# Shaping a nanobody against a trigger factor C-terminal domain protein

The target is a trigger factor C-terminal domain-containing protein from the Parcubacteria group, possibly just one domain of it. The binding site is mostly helical, with an adjoining loop, and mixes charged, polar and hydrophobic side chains.

Target sequence: MEDVIATYVAELLTKAGIDALPEEFKKDYLQKLRAEVEQRLGIMALGELDEDGLKKFEQIMRENETPDQKMLLEFFNKEIPDFEAKVKKTLAQFSEEFLSSAAKLMDLKKAE

Starting binder, a 112-residue nanobody: EVQLVESGGGLVQAGGSLRLSCVASGIDVVVSTLAWYRQPPGNERDWVATIGFLRIEYADSVKGRFTVSRDNAKNTLYLQMNSLEPEDTATYYCWDYDNGIWGQGTLVTVSS

Co-folded model of the target and the binder:
């Protein structure tokens, strides 16, 4: 099953023009970027749950030693109004920040 | 300051079980991407498992025997190790992908 976050991050690296870097560096950077995106989504999702939703989330985590991505996404879709739109907004904000930072770095390299 | 402190290691007979803990400070484990690695005596560190907000992944050698979990109230990551084998003997480390920080490690010795 394809990992949506991994796909998003790989496409973002392509947009930033980072494909020219060595494969080992791209692999390490992909993992770091994936972790950061996942963290921002987690912070948004937990912040959007009300008190009842947070109790349900904690119960899911207690009852499922290894809850998978599908289970968690179905839960958030149910409990968070407009969850898909909030995900898109969070990813758009991350893309803007990342691409701006990557462009700034590329400008510094050109000035060399 | 981000710190990771592992504990729970010890001597156990083959077929036995142990639960390792990684107490974190300076981060929130529920939204962090954390991993367990292990370093067998005289060898390189090997990846064991990763837990992020939306994913849990295991090395093939530990699938079905090891389970990673989190306790948000204690800001602690756990590794439940069952059906232990002598080749599981190693120093086990907690790793934080977001900050690039290792814990000090906890030694697990599995006797035959």
């Amino acid at each position: 099953m394809e990992d949506v976050i991994a796909t998003y991050v790989a496409e973002l690296l392509t947009k930033a023009g980072i494909d020219a870097l060595p494969e080992e560096f791209k692999k390490d950077y992909l993992q770091k970027l994936r972790a950061e995106v996942e963290q921002r989504l987690g912070i948004m999702a937990l912040g959007e749950l009300d008190e009842d939703g947070l109790k349900k989330f904690e119960q899911i985590m207690r009852e499922n030693e290894t809850p998978d991505q599908k289970m968690l996404l179905e839960f958030f879709n149910k409990e968070i109004p407009d969850f898909e739109a909030k995900v898109k907004k969070t990813l758009a904000q991350f893309s803007e920040e990342f691409l701006s930072s990557a462009a700034k770095l590329m400008d510094l390299k050109k000035a060399e | 300051e981000v710190q990771l402190v592992e504990s729970g290691g010890g001597l156990v007979q083959a077929g036995g079980s142990l639960r390792l803990s990684c107490v974190a400070s300076g981060i929130d484990v529920v939204v962090s991407t954390l991993a367990w690695y292990r370093q067998p005596p005289g060898n390189e560190r090997d990846w064991v498992a990763t837990i992020g907000f939306l994913r849990i992944e295991y090395a093939d050698s530990v699938k079905g025997r090891f389970t990673v979990s989190r306790d948000n109230a204690k800001n602690t990551l756990y590794l439940q190790m069952n059906s232990l084998e002598p080749e599981d003997t190693a120093t086990y480390y907690c790793w934080d992908y977001d900050n690039g920080i290792w814990g000090q490690g906890t030694l697990v010795t599995v006797s035959s």

Numbering runs sequentially along each chain, without an antibody scheme. All structures and outcomes here are computed predictions, not measurements.

At the start, the binder's CDR1 loop rests V30, V31 and T33 on the target's helices. In CDR2, F53 meets target G42 and F76, L54 meets target Q69 and L72, R55 forms a salt bridge with target E38, and I56 lies against target T66. Each step makes one or more substitutions in the running best and is compared with it.

## CDR1 and CDR2 along the helices

Step 1. How does T33E rate as a change to the nanobody's binding?

Prediction: harmful, most likely. Binder T33 sits against target A35, and with glutamate the model finds no reliable placement. A negative charge may be unwelcome so near target E38. Threonine stays.

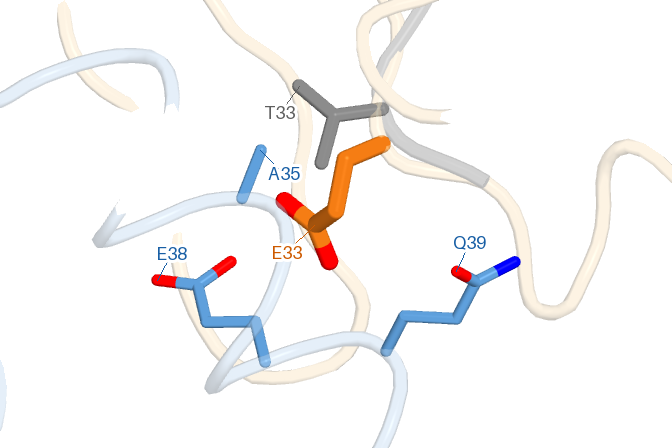
T33E near target A35, E38 and Q39, with the old side chain gray, the new one orange and target residues blue. In every panel, a dashed line is a polar contact in that particular model; the text goes by what most predictions agree on, which may be fewer bonds.

Step 2. Does the variant with D28I and I56V at least match the running best?

Prediction: yes, and surpasses it. Binder D28 has no stable contact, whereas isoleucine grazes target L46; V56 keeps the contact with target T66. Binder V31 gains target L46, and framework N72 gains a hydrogen bond to target E58. Against target E38, binder F53 gains packing while R55 loses it. Both substitutions carry forward, and neither can be credited alone.

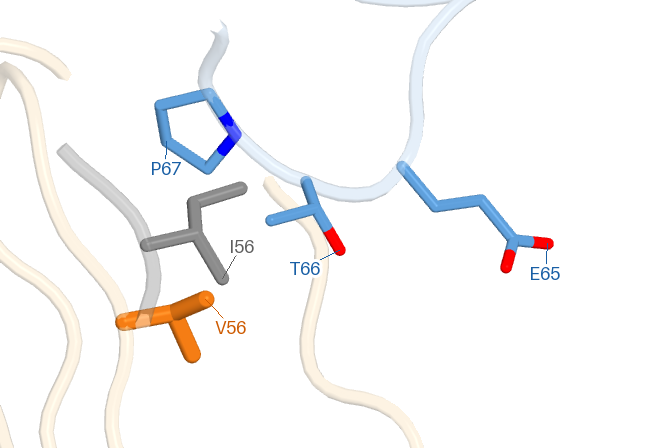
I56V beside target E65, T66 and P67.

Step 3. How does binding shift, if at all, with I51P?

Prediction: sharply downward. Binder I51 has no lasting target contact, so contacts do not explain why the modelled pose becomes uncertain. Proline restricts the backbone and removes its NH, which could distort the base of CDR2. Isoleucine stays.

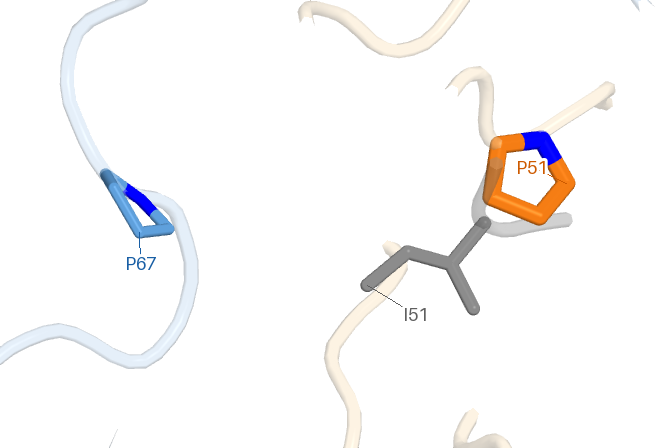
I51P near target P67.

Step 4. What is the verdict on V31N?

Prediction: very harmful, most likely. Binder V31 nestles against target Q39, G42 and L46, and the asparagine variant cannot be placed with confidence. This largely nonpolar patch probably offers an amide too little to repay the water it must shed. Valine remains.

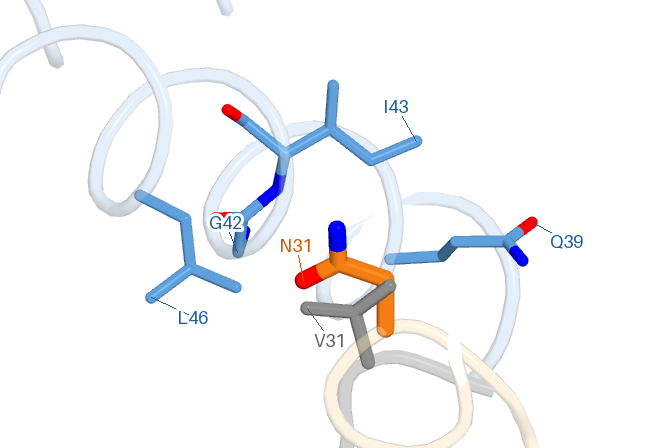
V31N, laid onto the earlier design's pose, with target Q39, G42, I43 and L46.

Step 5. Is the V30K variant at least as good as the running best?

Prediction: no, it falls far short. Binder V30 now lies against target F57 and M61, and lysine leaves the pose unresolved. Burying a charge among these hydrophobic side chains is a plausible cost. The substitution is dropped.

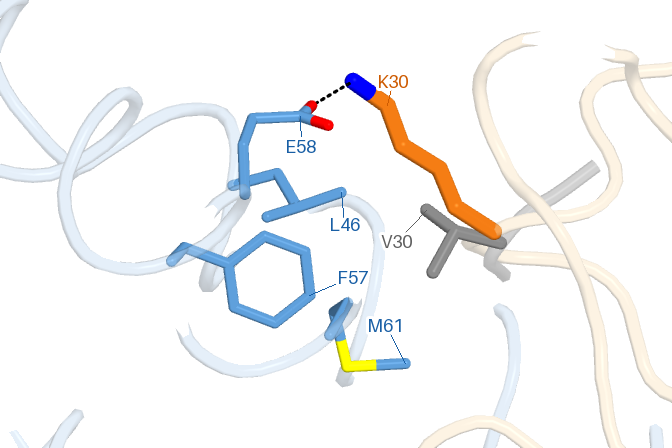
V30K among target L46, F57, E58 and M61.

Step 6. Which way, if either, does V30F move binding?

Prediction: downward. Phenylalanine is hydrophobic, like target F57 and M61, yet no dependable pose emerges. The ring may be hard to accommodate in this version of the binder, so V30 stays.

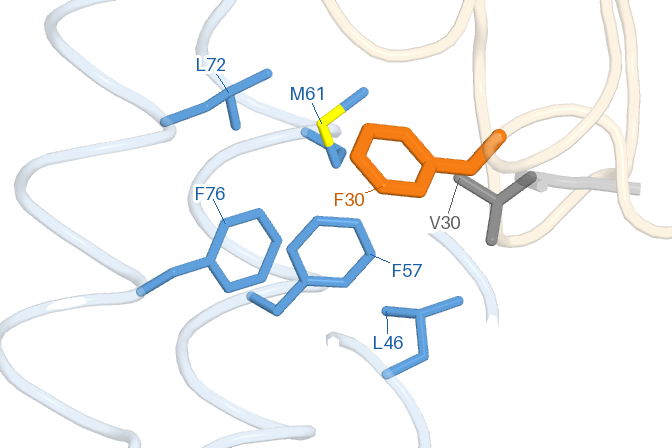
V30F with target L46, F57, M61, L72 and F76.

Step 7. How do L54A and Y97I rate together?

Prediction: harmful, most likely. Binder L54 leans on target Q69 and L72, while Y97 in CDR3 only brushes target Q31. The variant has no trustworthy placement. Alanine gives up most of leucine's packing surface, but either substitution could be responsible, and neither is kept.

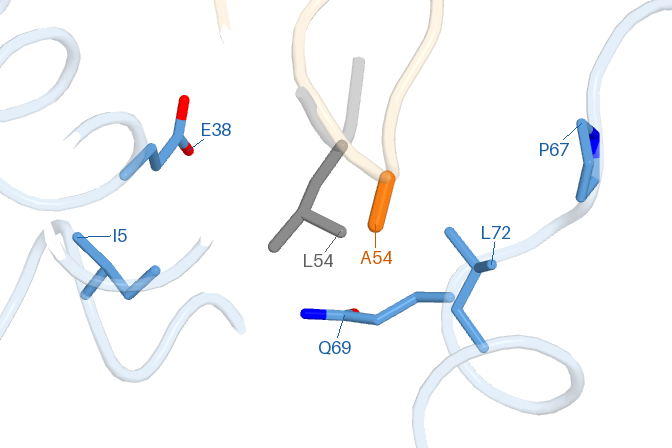
L54A near target I5, E38, P67, Q69 and L72.

Step 8. Does F53H clear the bar set by the running best?

Prediction: no, it falls far short. Binder F53 contacts target E38, G42 and F76, and with histidine the model cannot settle on a pose. Glycine leaves an open spot on a helix that a nonpolar ring can cover, and the smaller, more polar histidine probably does this poorly. Phenylalanine stays.

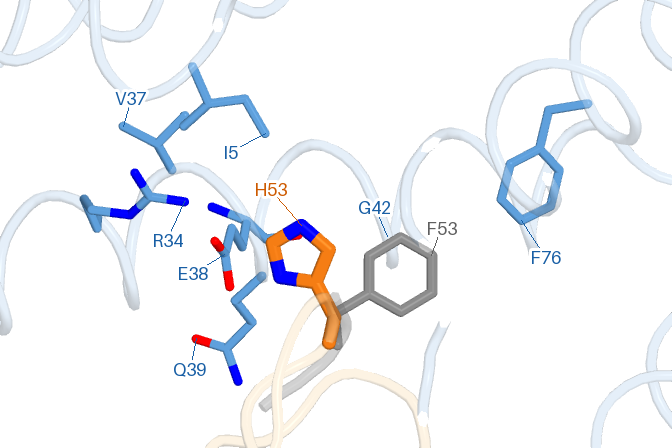
F53H, laid onto the earlier design's pose, with target I5, R34, V37, E38, Q39, G42 and F76.

## Around target E38, Q39 and F57

Step 9. Does binding shift with G52S?

Prediction: it shifts upward. Binder G52 makes no consistent contact, but serine forms a hydrogen bond to target E38, and the backbone of binder L54 gains one too. A small hydroxyl beside a backbone NH is a common way to hold a carboxylate, which likely explains the gain. G52S joins the running best.

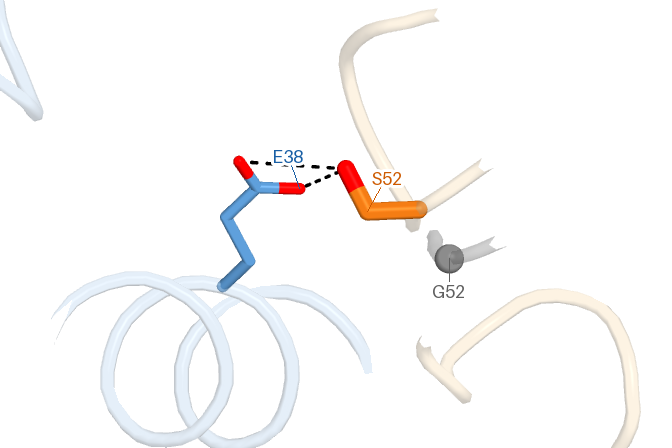
G52S beside target E38.

Step 10. How should the pair I28N and V30T be judged?

Prediction: harmful, most likely. Binder N28 still skims target L46, and T30 still meets target F57, but both are more polar than the residues they replace. Binder F53 and L54 lose their backbone hydrogen bonds to target E38, and F53 its packing there. New packing of binder S52 and R55 against target E38, and of D98 against target Q39, apparently does not compensate. The pair is dropped.

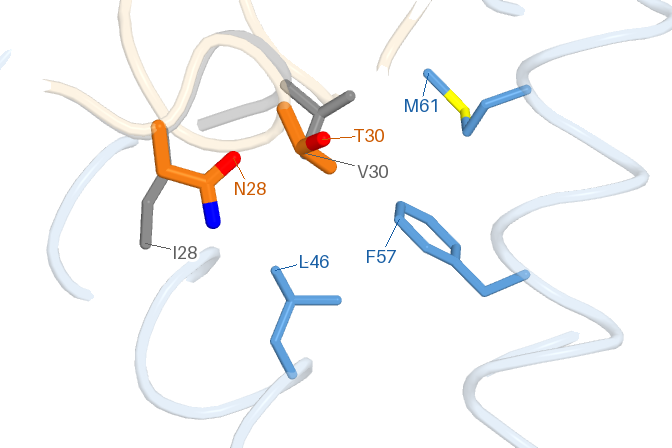
V30T and I28N near target L46, F57 and M61.

Step 11. Can the variant with V30L and V31Y equal the running best?

Prediction: no, it falls far short. Binder V30 touches target F57, and V31 fits against target Q39, G42 and L46. With both enlarged, the pose is in doubt. Crowding against the helices is plausible, though it cannot be assigned to one position. Both valines stay.

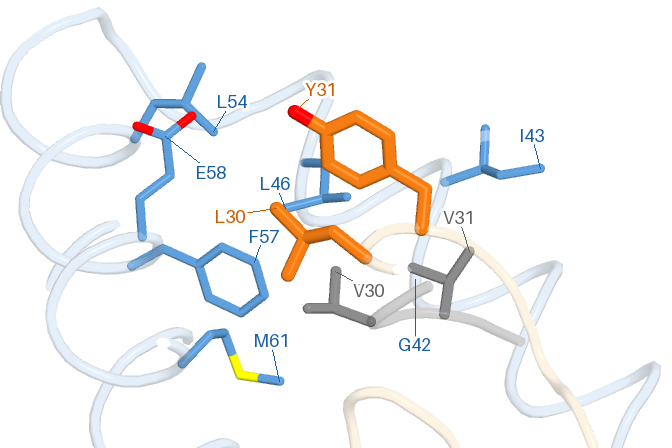
V31Y and V30L with target G42, I43, L46, L54, F57, E58 and M61.

Step 12. What happens to binding with V30A and L54F?

Prediction: it shifts sharply downward. In the running best, binder V30 meets target F57, while L54 touches target Q69 and hydrogen-bonds through its backbone to target E38. One side chain shrinks as the other grows, and no credible pose remains to show which matters. Neither is carried forward.

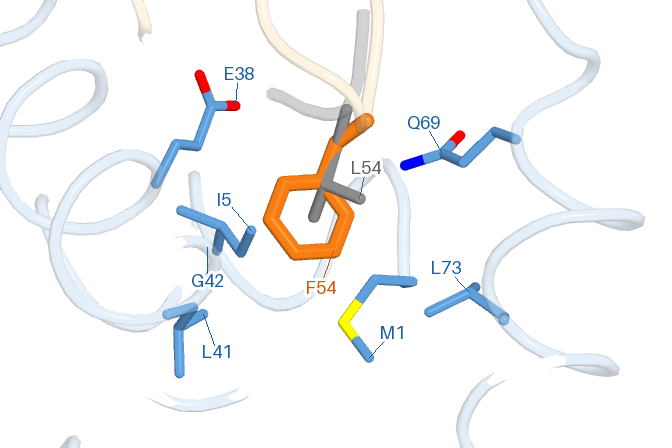
L54F among target M1, I5, E38, L41, G42, Q69 and L73.

Step 13. How does D98N rate?

Prediction: very beneficial, most likely. Binder D98, in CDR3, hydrogen-bonds to target Q39. Asparagine instead lies against Q39 and hydrogen-bonds to the backbone of target A35. Its amide can donate to a carbonyl, which a charged aspartate cannot, and removing a negative charge near target E36 may also help. D98N joins the running best.

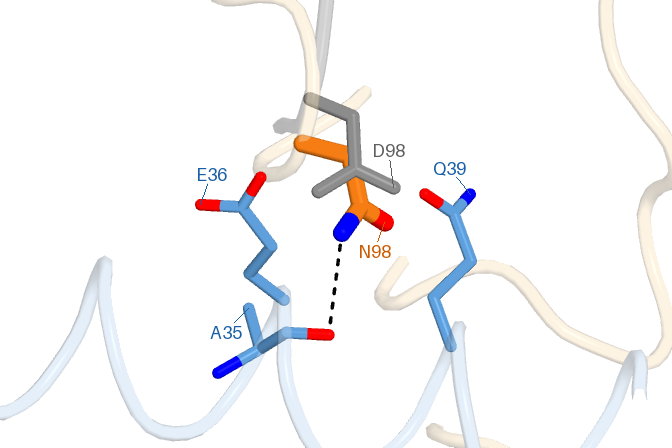
D98N beside target A35, E36 and Q39.

## From the helix faces to target Q69

Step 14. With S52 and N98 in place, does V30F measure up to the running best?

Prediction: yes, it roughly matches it. Where valine touches target F57, the ring also reaches target L46, M61 and F76. However, binder L54 loses its backbone hydrogen bond to target E38 and its contact with target Q69, perhaps offsetting the gain. The contrast with step 6 suggests that tolerance here depends on the rest of the binder. V30 stays.

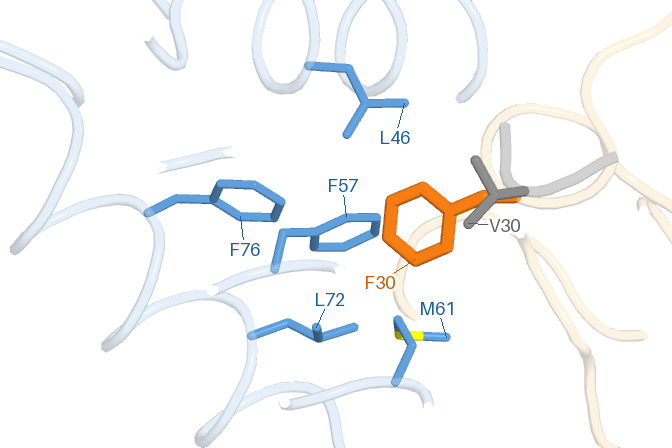
V30F among target L46, F57, M61, L72 and F76.

Step 15. How does binding respond to S52R?

Prediction: it shifts sharply downward. Binder S52 hydrogen-bonds to target E38. Arginine could in principle form a salt bridge there, but the model finds no convincing arrangement. It may be too long for the space, and target R34 carries a like charge nearby. Serine stays.

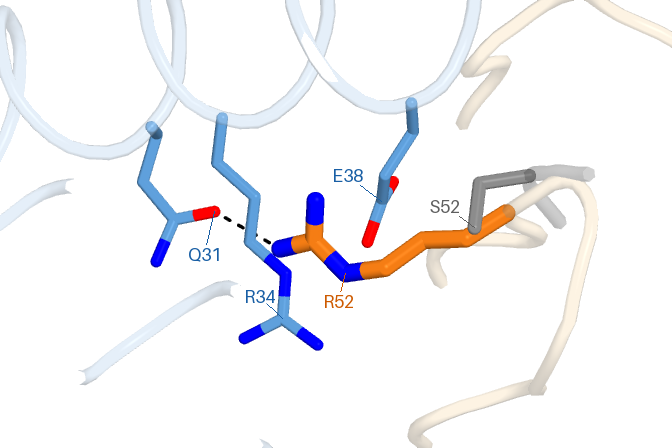
S52R near target Q31, R34 and E38.

Step 16. How does T33L rate as a modification?

Prediction: neutral, most likely. Leucine rests on target A35, as threonine does. Binder L54 gains packing against target E38, V31 loses target L46, and N98 trades its hydrogen bond to the target A35 backbone for one to Q39. Alongside step 1, this suggests that position 33 accepts bulk more readily than negative charge. T33 stays.

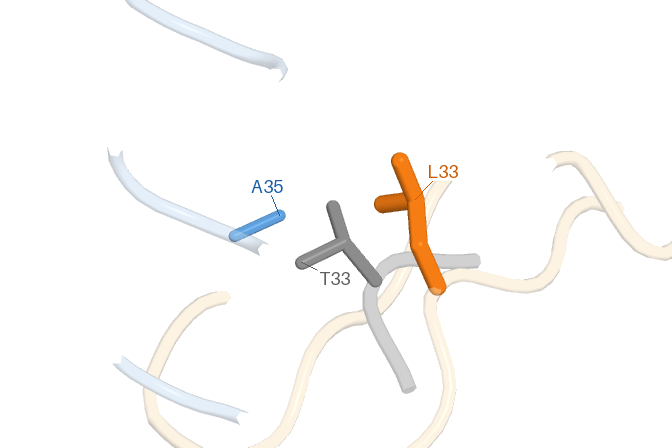
T33L against target A35.

Step 17. Does L54R hold its own against the running best?

Prediction: no, it falls far short. Arginine keeps leucine's contact with target Q69 but loses target L72 and the backbone hydrogen bond to target E38. Binder S52 loses its bond to E38 too, and F53 leaves target G42. Binder F53 gains target F57 and L72, and S32 bonds to target Q39, but these seem a poor exchange for the hold on E38. The substitution is dropped.

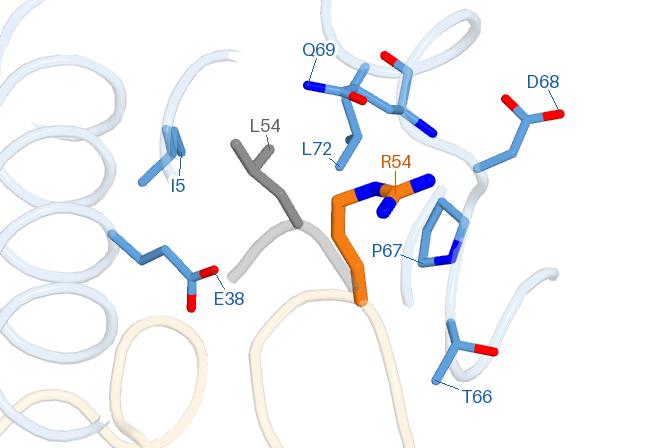
L54R with target I5, E38, T66, P67, D68, Q69 and L72.

Step 18. How does binding shift, if at all, with L54F alone?

Prediction: upward. The ring settles against target I5, E38, L41 and Q69, apparently filling a partly hydrophobic recess better than leucine. It gives up target L72, and its backbone now hydrogen-bonds to the backbone of target Q69 instead of to E38. Binder F53 gains target L46 and F57. Binder V31 gains a backbone hydrogen bond to target Q39 but leaves G42 and L46, and N72 loses its bond to target E58.

L54F is carried forward. The loss in step 12 may therefore reflect V30A, the absence of N98, or both.

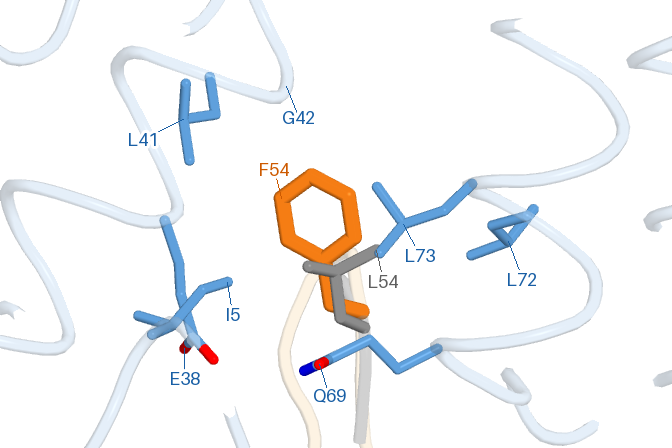
L54F among target I5, E38, L41, G42, Q69, L72 and L73.

Step 19. What is the verdict on S52I?

Prediction: very harmful, most likely. Isoleucine lacks the hydroxyl that binder S52 offers target E38, and no reliable pose is found. A branched hydrocarbon probably crowds the carboxylate without satisfying it. Serine stays.

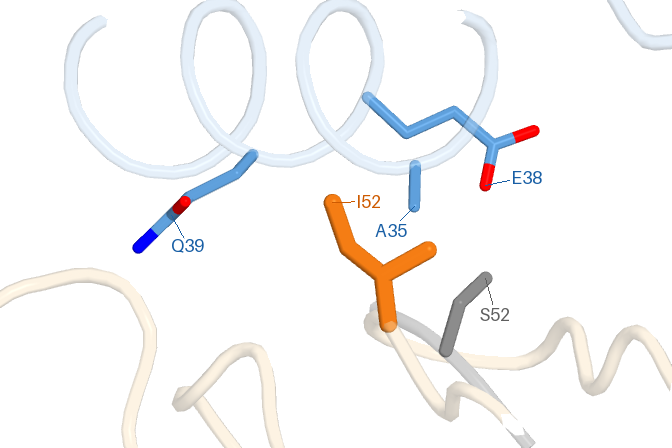
S52I near target A35, E38 and Q39.

## The whole interface

The best design overall comes from step 18 and carries D28I, G52S, L54F, I56V and D98N. It is predicted to bind far better than the starting nanobody, with a confidently modelled interface.

Final sequence: EVQLVESGGGLVQAGGSLRLSCVASGIIVVVSTLAWYRQPPGNERDWVATISFFRVEYADSVKGRFTVSRDNAKNTLYLQMNSLEPEDTATYYCWDYNNGIWGQGTLVTVSS

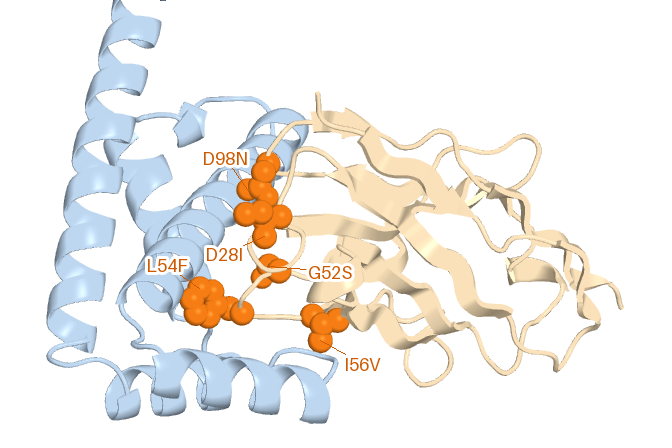
The final complex, with the target pale blue, the binder pale orange and side chains that differ from the start as orange spheres.

The predictions favor a binder that pairs hydrophobic packing with well-placed polar groups. In CDR2, they favor phenylalanine at 53, covering target G42, L46, F57 and F76, and at 54, reaching target I5 and L41. Target E38 is best served by a small hydrogen-bond donor, serine, at binder position 52, alongside the salt bridge from R55, which was never varied. In CDR3, a neutral amide at 98 suits target Q39 and the A35 backbone.

In CDR1, the predictions favor compact, nonpolar valine at 31, against target Q39 and I43. No replacement improves on valine at 30, although it makes no steady contact in the final model. Position 33 accepts threonine or leucine over target A35. I28 and V56 are supported only as a pair, with V56 lying against target T66 and P67.

The predictions argue against the charges of lysine at 30, glutamate at 33 and arginine at 54, and against the polar substitutes asparagine at 31 and histidine at 53. They also disfavor proline at 51 and large side chains at 52.